# Changing a nanobody's loops against a DUF3237 protein

The starting design is a 118-residue nanobody directed at a bacterial DUF3237 domain-containing protein.

Starting design: QVQLVESGGGLVRPGGSLRLSCAASGSNIALYAMGWYRQAPGKQRELVARIVDESNINYADSVKGRFTISRDNAKNAVYLQMNSLKPEDTAVYYCNAERLFGRRGDYWGQGTQVTVSS

Target: MALGELINEETGTITGVRVLPATAEGANYEVCLRAEGSLRGSNYVTNWTYTQVERKDGTIYGHGDGVCKTECGQTLYLKGAGAAKAVTEDGVVYYKVINHWYTESEKFADLNGAAMAGDYDVNADGTTIAKMWILE

Folding the sequences together gives this model.
Amino acid sequence: MALGELINEETGTITGVRVLPATAEGANYEVCLRAEGSLRGSNYVTNWTYTQVERKDGTIYGHGDGVCKTECGQTLYLKGAGAAKAVTEDGVVYYKVINHWYTESEKFADLNGAAMAGDYDVNADGTTIAKMWILE
Amino acid sequence: QVQLVESGGGLVRPGGSLRLSCAASGSNIALYAMGWYRQAPGKQRELVARIVDESNINYADSVKGRFTISRDNAKNAVYLQMNSLKPEDTAVYYCNAERLFGRRGDYWGQGTQVTVSS
């Protein structure tokens, strides 16, 4: 298994955080993200809601769902999960993530069943950067 | 680093209302639990209200039912609606931002004076 083509790049902003009941592993949050990016030349906006668990050892696990709307009028659904080491001294969380798309769009239907791996960085000020590659 | 600036304080008669605002800059308040604290002369600063989200709001007993905290993450602002004001509410009111996750941080505004007198 290898990284294939870089399929999308995006930047975003955390728009909300809710405190959820703690888990056995640690503190539990629901995080909302609005991100903008490009998919095969089409600009898009994606809205994610994901759960983030911060463990006592500082490691982080998150998973959630997103809805992507492209400027060309297509909708794609995302499921994703990721893990990170403890937040850096500069306040950055470096997630490694796996995402999967589903769409009824004929234009993007080849993405159905594809797996993607990538980086999702959460900066101290709440801005985010993500890059995703198709797994081959 | 978050900068917080309070406004909306003033002089009001007992039973009156005021709305305090806290404008934030330098960071996104979505990452923070936001709060209002107050300090009367010669007393320690005390919590008035704290909000994480609409399902996680805490009030001091002395203000429950009279004060309402709210937040608008899109405007990067927090508000305190103060109704049925009493002379005991006279204080300097401070906005506070406490980091929810990641790097710890606790930030304070310079305060706004609220005076309730006959």
């Amino acid at each position: 298994m290898a990284l294939g083509e870089l399929i999308n790049e995006e930047t975003g902003t955390i728009t909300g955080v809710r405190v959820l009941p703690a888990t056995a592993e640690g503190a539990n949050y629901e995080v909302c993200l609005r991100a903008e990016g490009s998919l095969r030349g089409s600009n898009y906006v994606t809205n994610w809601t994901y759960t983030q668990v911060e463990r006592k050892d500082g490691t982080i696990y998150g998973h959630g769902d997103g809805v992507c709307k492209t400027e060309c009028g297509q909708t794609l659904y995302l499921k994703g999960a990721g893990a990170a080491k403890a937040v850096t001294e500069d306040g950055v969380v470096y997630y490694k993530v796996i995402n999967h798309w589903y769409t009824e769009s004929e234009k993007f239907a080849d993405l159905n069943g594809a797996a993607m791996a990538g980086d999702y960085d959460v900066n101290a000020d709440g801005t985010t950067i993500a890059k995703m590659w198709i797994l081959e | 680093q978050v900068q917080l600036v309070e406004s909306g304080g003033g002089l009001v008669r007992p039973g009156g209302s005021l709305r305090l605002s806290c404008a934030a800059s330098g960071s996104n308040i979505a990452l923070y639990a936001m709060g209002w604290y107050r300090q009367a002369p010669g007393k320690q600063r005390e919590l008035v209200a704290r909000i994480v989200d609409e399902s996680n709001i805490n009030y001091a007993d002395s203000v429950k039912g009279r004060f309402t905290i709210s937040r608008d993450n899109a405007k990067n602002a927090v508000y305190l609606q103060m109704n049925s004001l009493k002379p005991e509410d006279t204080a300097v009111y401070y906005c506070n931002a406490e980091r929810l996750f990641g790097r710890r941080g606790d930030y304070w505004g310079q305060g706004t004076q609220v005076t309730v007198s006959s």

All structures and outcomes here are computed predictions, untested by experiment. Numbering runs sequentially along each chain, not by an antibody scheme, and residues are the binder's unless marked as the target's.

The nanobody sits across target strands and nearby loops. Ala30 and Leu31 of CDR1 rest on target Ile14, while Val52 and Asp53 of CDR2 meet target Val19 and Arg18. In CDR3, Leu100 and Phe101 cover target Val17. Asn28, framework Asn73 and Arg99 hydrogen-bond to the target backbone at Ile14, Thr15 and Ala124, respectively.

Each design is built from, and compared with, the best so far, called the template.

## 1. Positions 56 and 101

The variant with aspartate in place of Asn56 and leucine in place of Phe101 shows essentially unchanged predicted binding. Position 56 still only grazes target Val19. Leu101 keeps target Val17 and Tyr29 and trades Gln52 for Val31, suggesting that this patch does not require a ring. The template stays.

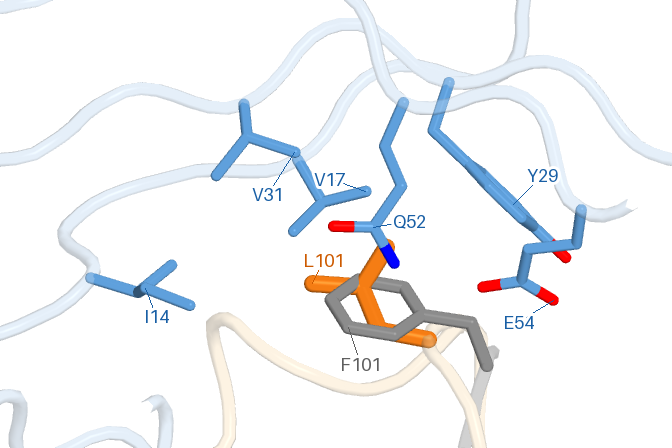
Leucine in place of Phe101 near target Val17, Tyr29 and Val31, with the old side chain gray, the new one orange and target residues blue. In every panel, a dashed line is a polar contact in that particular model; the text follows the consensus of the predictions, so the two can differ.

## 2. Positions 28, 53, 54 and 101

When you put isoleucine in place of both Asn28 and Phe101, serine in place of Asp53 and aspartate in place of Glu54, predicted affinity falls. Ile28 and Ile101 both lie against the target, but positions 28 and 53 lose their hydrogen bonds to its backbone, a possible cause. No change is kept.

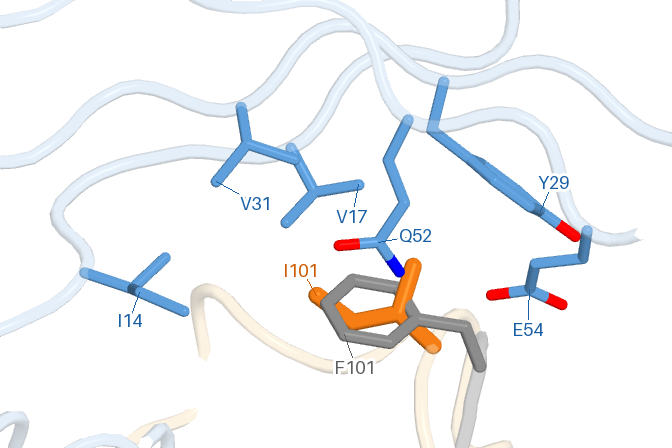
Isoleucine in place of Phe101 near target Val17 and Tyr29.

## 3. Positions 53 and 99

With serine in place of Asp53 and isoleucine in place of Arg99, the binder is expected to bind far less tightly. Both original residues hydrogen-bond to the target backbone, which an isoleucine side chain cannot do. The variant has no reliable placement, so its contacts are unknown, and it is dropped.

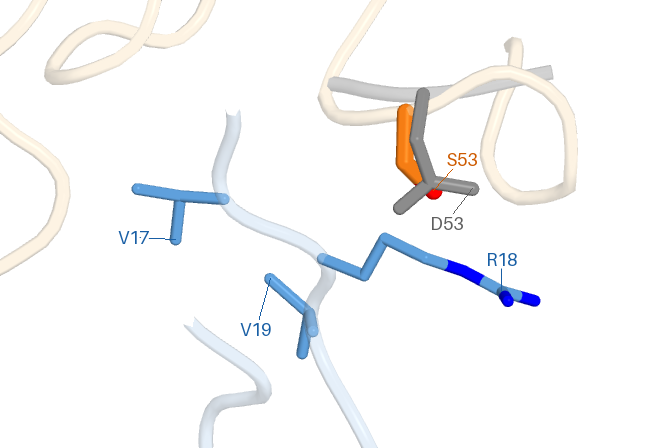
Serine in place of Asp53, overlaid on the template's pose, near target Arg18 and Val19.

## 4. Positions 27 and 100

Between the template and a variant with alanine in place of Ser27 and tryptophan in place of Leu100, the better predicted binder is the template, by far. The variant's position is uncertain. Ser27 has little contact to lose, so tryptophan's bulk beside target Val17 is the likelier cause, though it is not tested alone.

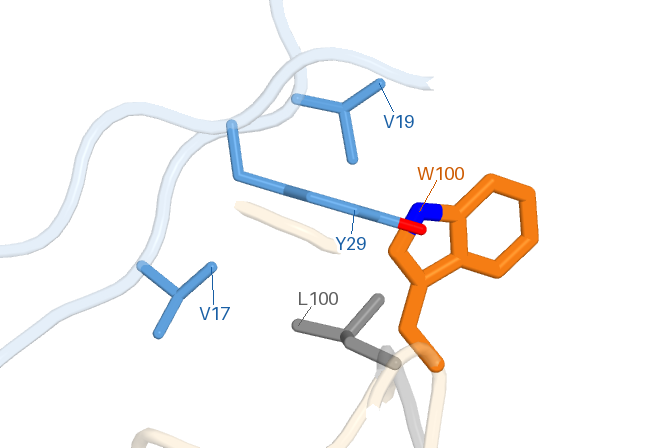
Tryptophan in place of Leu100, overlaid on the template's pose, near target Val17 and Tyr29.

## 5. Positions 28, 31, 53 and 100

The design with arginine in place of Asn28, aspartate in place of Leu31, glutamine in place of Asp53 and tyrosine in place of Leu100 shows much poorer predicted binding. No dependable complex emerges, and the template stays. A charge against hydrophobic target Ile14 could be costly, but all four changes disturb contacting residues.

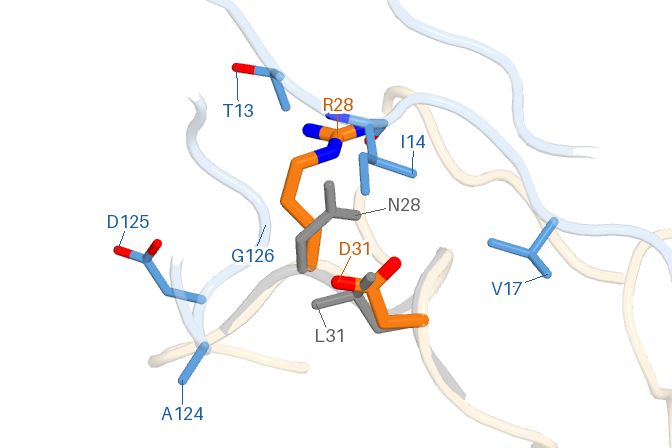
Aspartate in place of Leu31 and arginine in place of Asn28, overlaid on the template's pose, near target Ile14 and Asp125.

## 6. Positions 101 and 103

When you put isoleucine in place of Phe101 and proline in place of Arg103, predicted affinity rises. Ile101 keeps target Val17 and Tyr29 and exchanges Gln52 for Val31. Pro103 keeps target Gly91 and adds Ala124, although Ala30 leaves target Ile14. Proline may stiffen CDR3 while isoleucine fits the hydrophobic patch, but neither can be credited alone. This becomes the template.

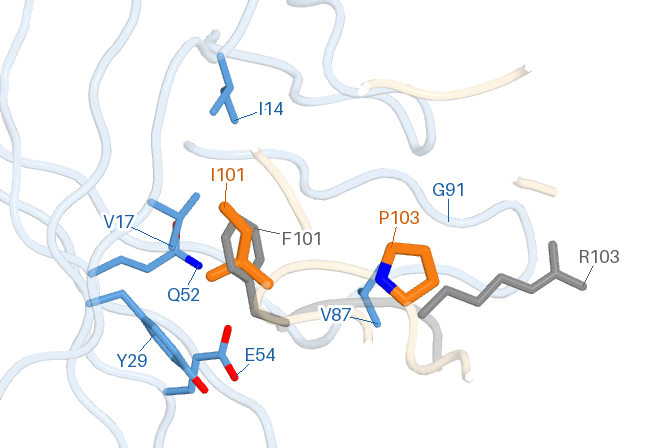
Isoleucine in place of Phe101 and proline in place of Arg103 near target Val17, Tyr29 and Gly91.

## 7. Position 101

With methionine in place of Ile101, the binder is expected to bind about as tightly. This flexible hydrophobic chain covers the same target Val17, Tyr29 and Val31. The Gly102 backbone gains a hydrogen bond to target Glu54, while Pro103 loses target Ala124. Isoleucine stays.

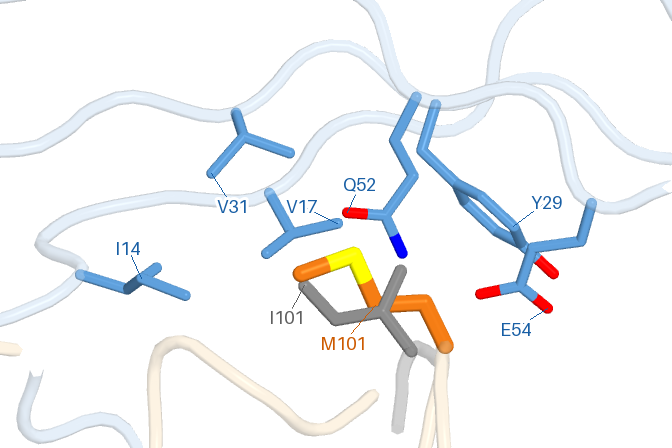
Methionine in place of Ile101 near target Val17, Tyr29 and Val31.

## 8. Position 101

Of the template and the variant with tyrosine in place of Ile101, the template is predicted to bind far better. Tyr101 meets target Glu54 instead of Val31, and Pro103 loses target Ala124. A rigid ring with a polar tip probably fits this patch less well than an aliphatic chain.

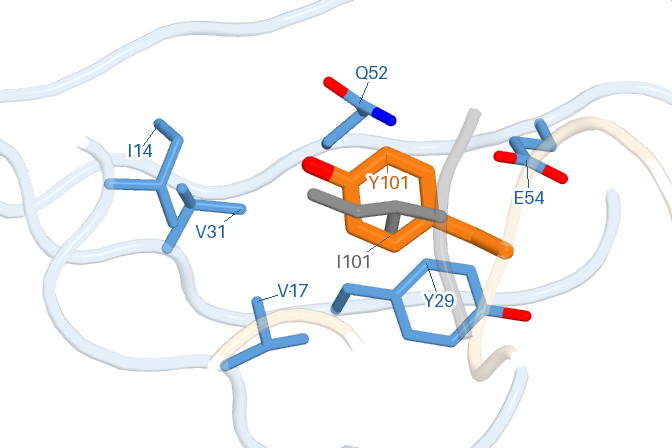
Tyrosine in place of Ile101 near target Tyr29, Val31 and Glu54.

## 9. Position 102

The variant with asparagine in place of Gly102 shows poorer predicted binding. Where glycine hardly reaches the target, Asn102 hydrogen-bonds to target Glu54, which also gains a salt bridge from Arg104. However, Asn73, Ile101 and Pro103 lose target Thr15, Val31 and Ala124, respectively. The new polar contacts apparently fail to repay those losses, so glycine stays.

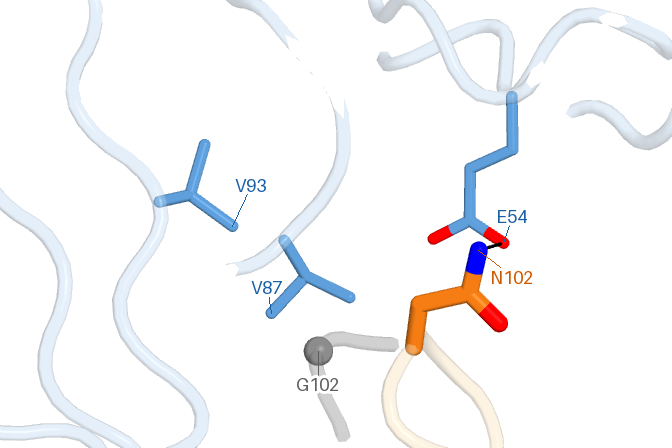
Asparagine in place of Gly102 near target Glu54 and Val87.

## 10. Positions 31 and 100

When you put tyrosine in place of Leu31 and proline in place of Leu100, predicted affinity falls sharply. The binder cannot be placed with confidence. Tyrosine may crowd target Ile14, or proline may disrupt the backbone hydrogen bond from position 100 to target Tyr29. Both leucines stay.

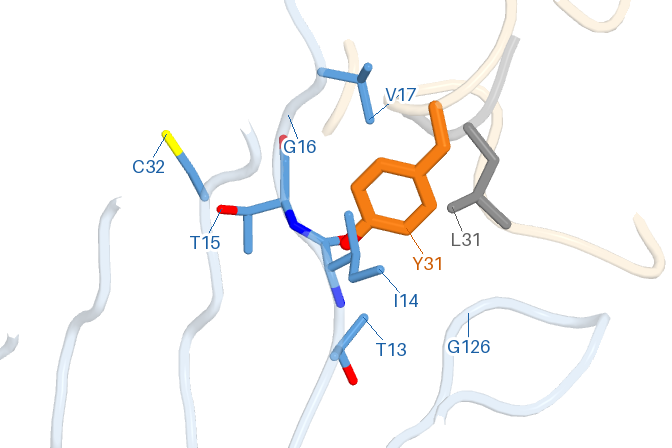
Tyrosine in place of Leu31, overlaid on the template's pose, near target Ile14 and Gly126.

## 11. Position 53

With threonine in place of Asp53, the binder is expected to bind much less tightly. In this template, Asp53 forms a salt bridge with target Arg18. Neutral threonine keeps only the packing, so the lost charge may matter here, as may threonine's branched shape. The change is dropped.

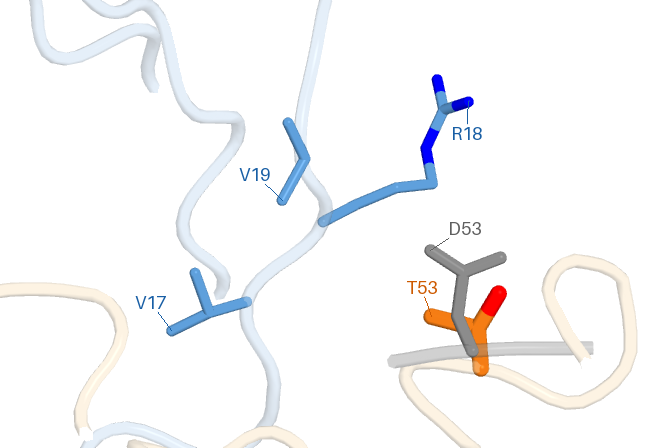
Threonine in place of Asp53 near target Arg18.

## 12. Position 99

Between the template and the variant with leucine in place of Arg99, the prediction strongly favors the template. Leucine cannot reproduce arginine's hydrogen bond to the backbone of target Ala124, and no trustworthy pose remains. Together with design 3, this suggests that Arg99 is an anchor.

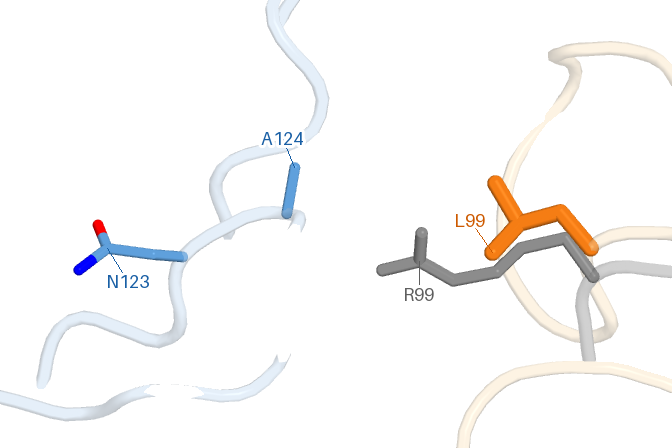
Leucine in place of Arg99, overlaid on the template's pose, near target Asn123 and Ala124.

## 13. Positions 31, 56, 101 and 103

The design with phenylalanine in place of Leu31, threonine in place of Asn56, glutamate in place of Ile101 and aspartate in place of Pro103 shows far poorer predicted binding. Its placement is unresolved, and it is set aside. Two acids at nonpolar contacts are plausible culprits, as is the larger residue at 31.

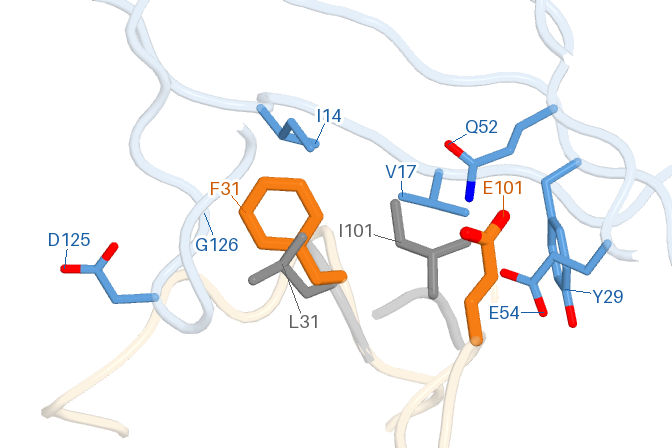
Glutamate in place of Ile101 and phenylalanine in place of Leu31, overlaid on the template's pose, near target Ile14, Val17 and Tyr29.

## 14. Position 28

When you put threonine in place of Asn28, modelled affinity rises. The hydrogen bond to target Ile14 gives way to a backbone-to-backbone bond with target Asp125. Ser27 also bonds to that residue's backbone, and Ala30 regains target Ile14. CDR1 seems to settle better, even though Leu31 loses target Asp125 and Pro103 loses target Ala124. Thr28 joins the template.

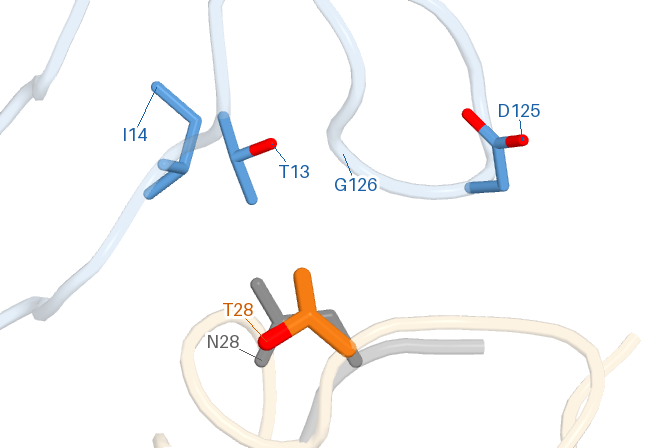
Threonine in place of Asn28 near target Ile14 and Asp125.

## 15. Positions 31 and 53

With valine in place of Leu31 and serine in place of Asp53, the binder is expected to bind about as tightly. Val31 keeps target Ile14, Thr28 takes over target Gly126, and Pro103 regains target Ala124. Ser53 only brushes target Arg18, but Asp53 has no salt bridge in this template, perhaps explaining the contrast with design 11. The template stays.

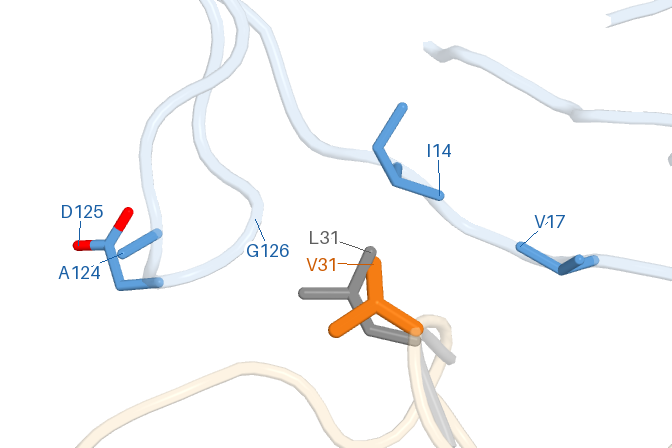
Valine in place of Leu31 near target Ile14 and Gly126.

## 16. Positions 31, 53, 55 and 56

Of the template and a variant with valine in place of Leu31, serine in place of Asp53 and aspartate in place of both Ser55 and Asn56, the better predicted binder is the variant. Only the two new aspartates separate it from design 15. Asp55 turns a glancing contact with target Arg18 into a salt bridge, making it a likelier contributor than Asp56, which merely skims target Val19. All four changes are kept.

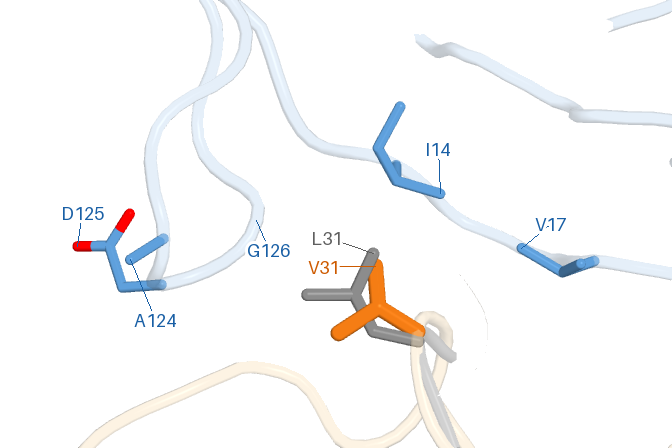
Valine in place of Leu31 beside target Ile14, Val17 and Gly126.

## What the predictions favor

Design 16 is the best overall, predicted to bind far better than the start, with a confidently modelled interface.

Final design: QVQLVESGGGLVRPGGSLRLSCAASGSTIAVYAMGWYRQAPGKQRELVARIVSEDDINYADSVKGRFTISRDNAKNAVYLQMNSLKPEDTAVYYCNAERLIGPRGDYWGQGTQVTVSS

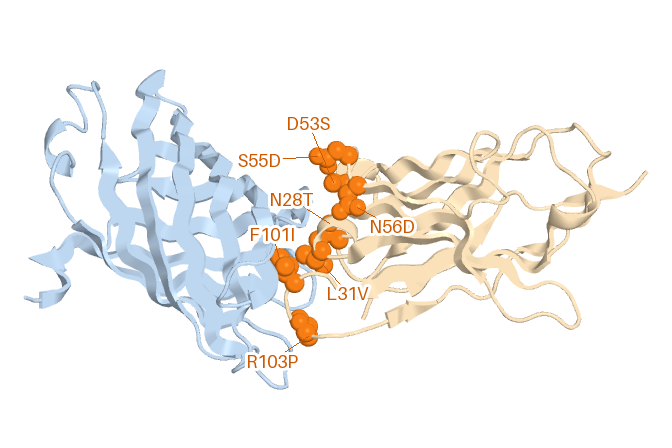
The final complex, with the target pale blue, the binder pale orange and side chains that differ from the start as orange spheres.

The predictions favor modest hydrophobic side chains on the target's strands: Ala30 and valine or leucine at 31 on target Ile14, Leu100 on target Val17, and isoleucine or methionine at 101 reaching target Val31, accompanied by Pro103. Around them, Ser27, Thr28, Asn73 and Arg99 hydrogen-bond to the target backbone, and a CDR2 aspartate, here at 55, pairs with target Arg18.

They disfavor aliphatic replacements for Arg99, tyrosine at 101, asparagine at 102 and threonine at 53. Aromatic residues at 31 or 100, proline at 100 and acids at the hydrophobic contacts also look risky, though those appear only alongside other changes.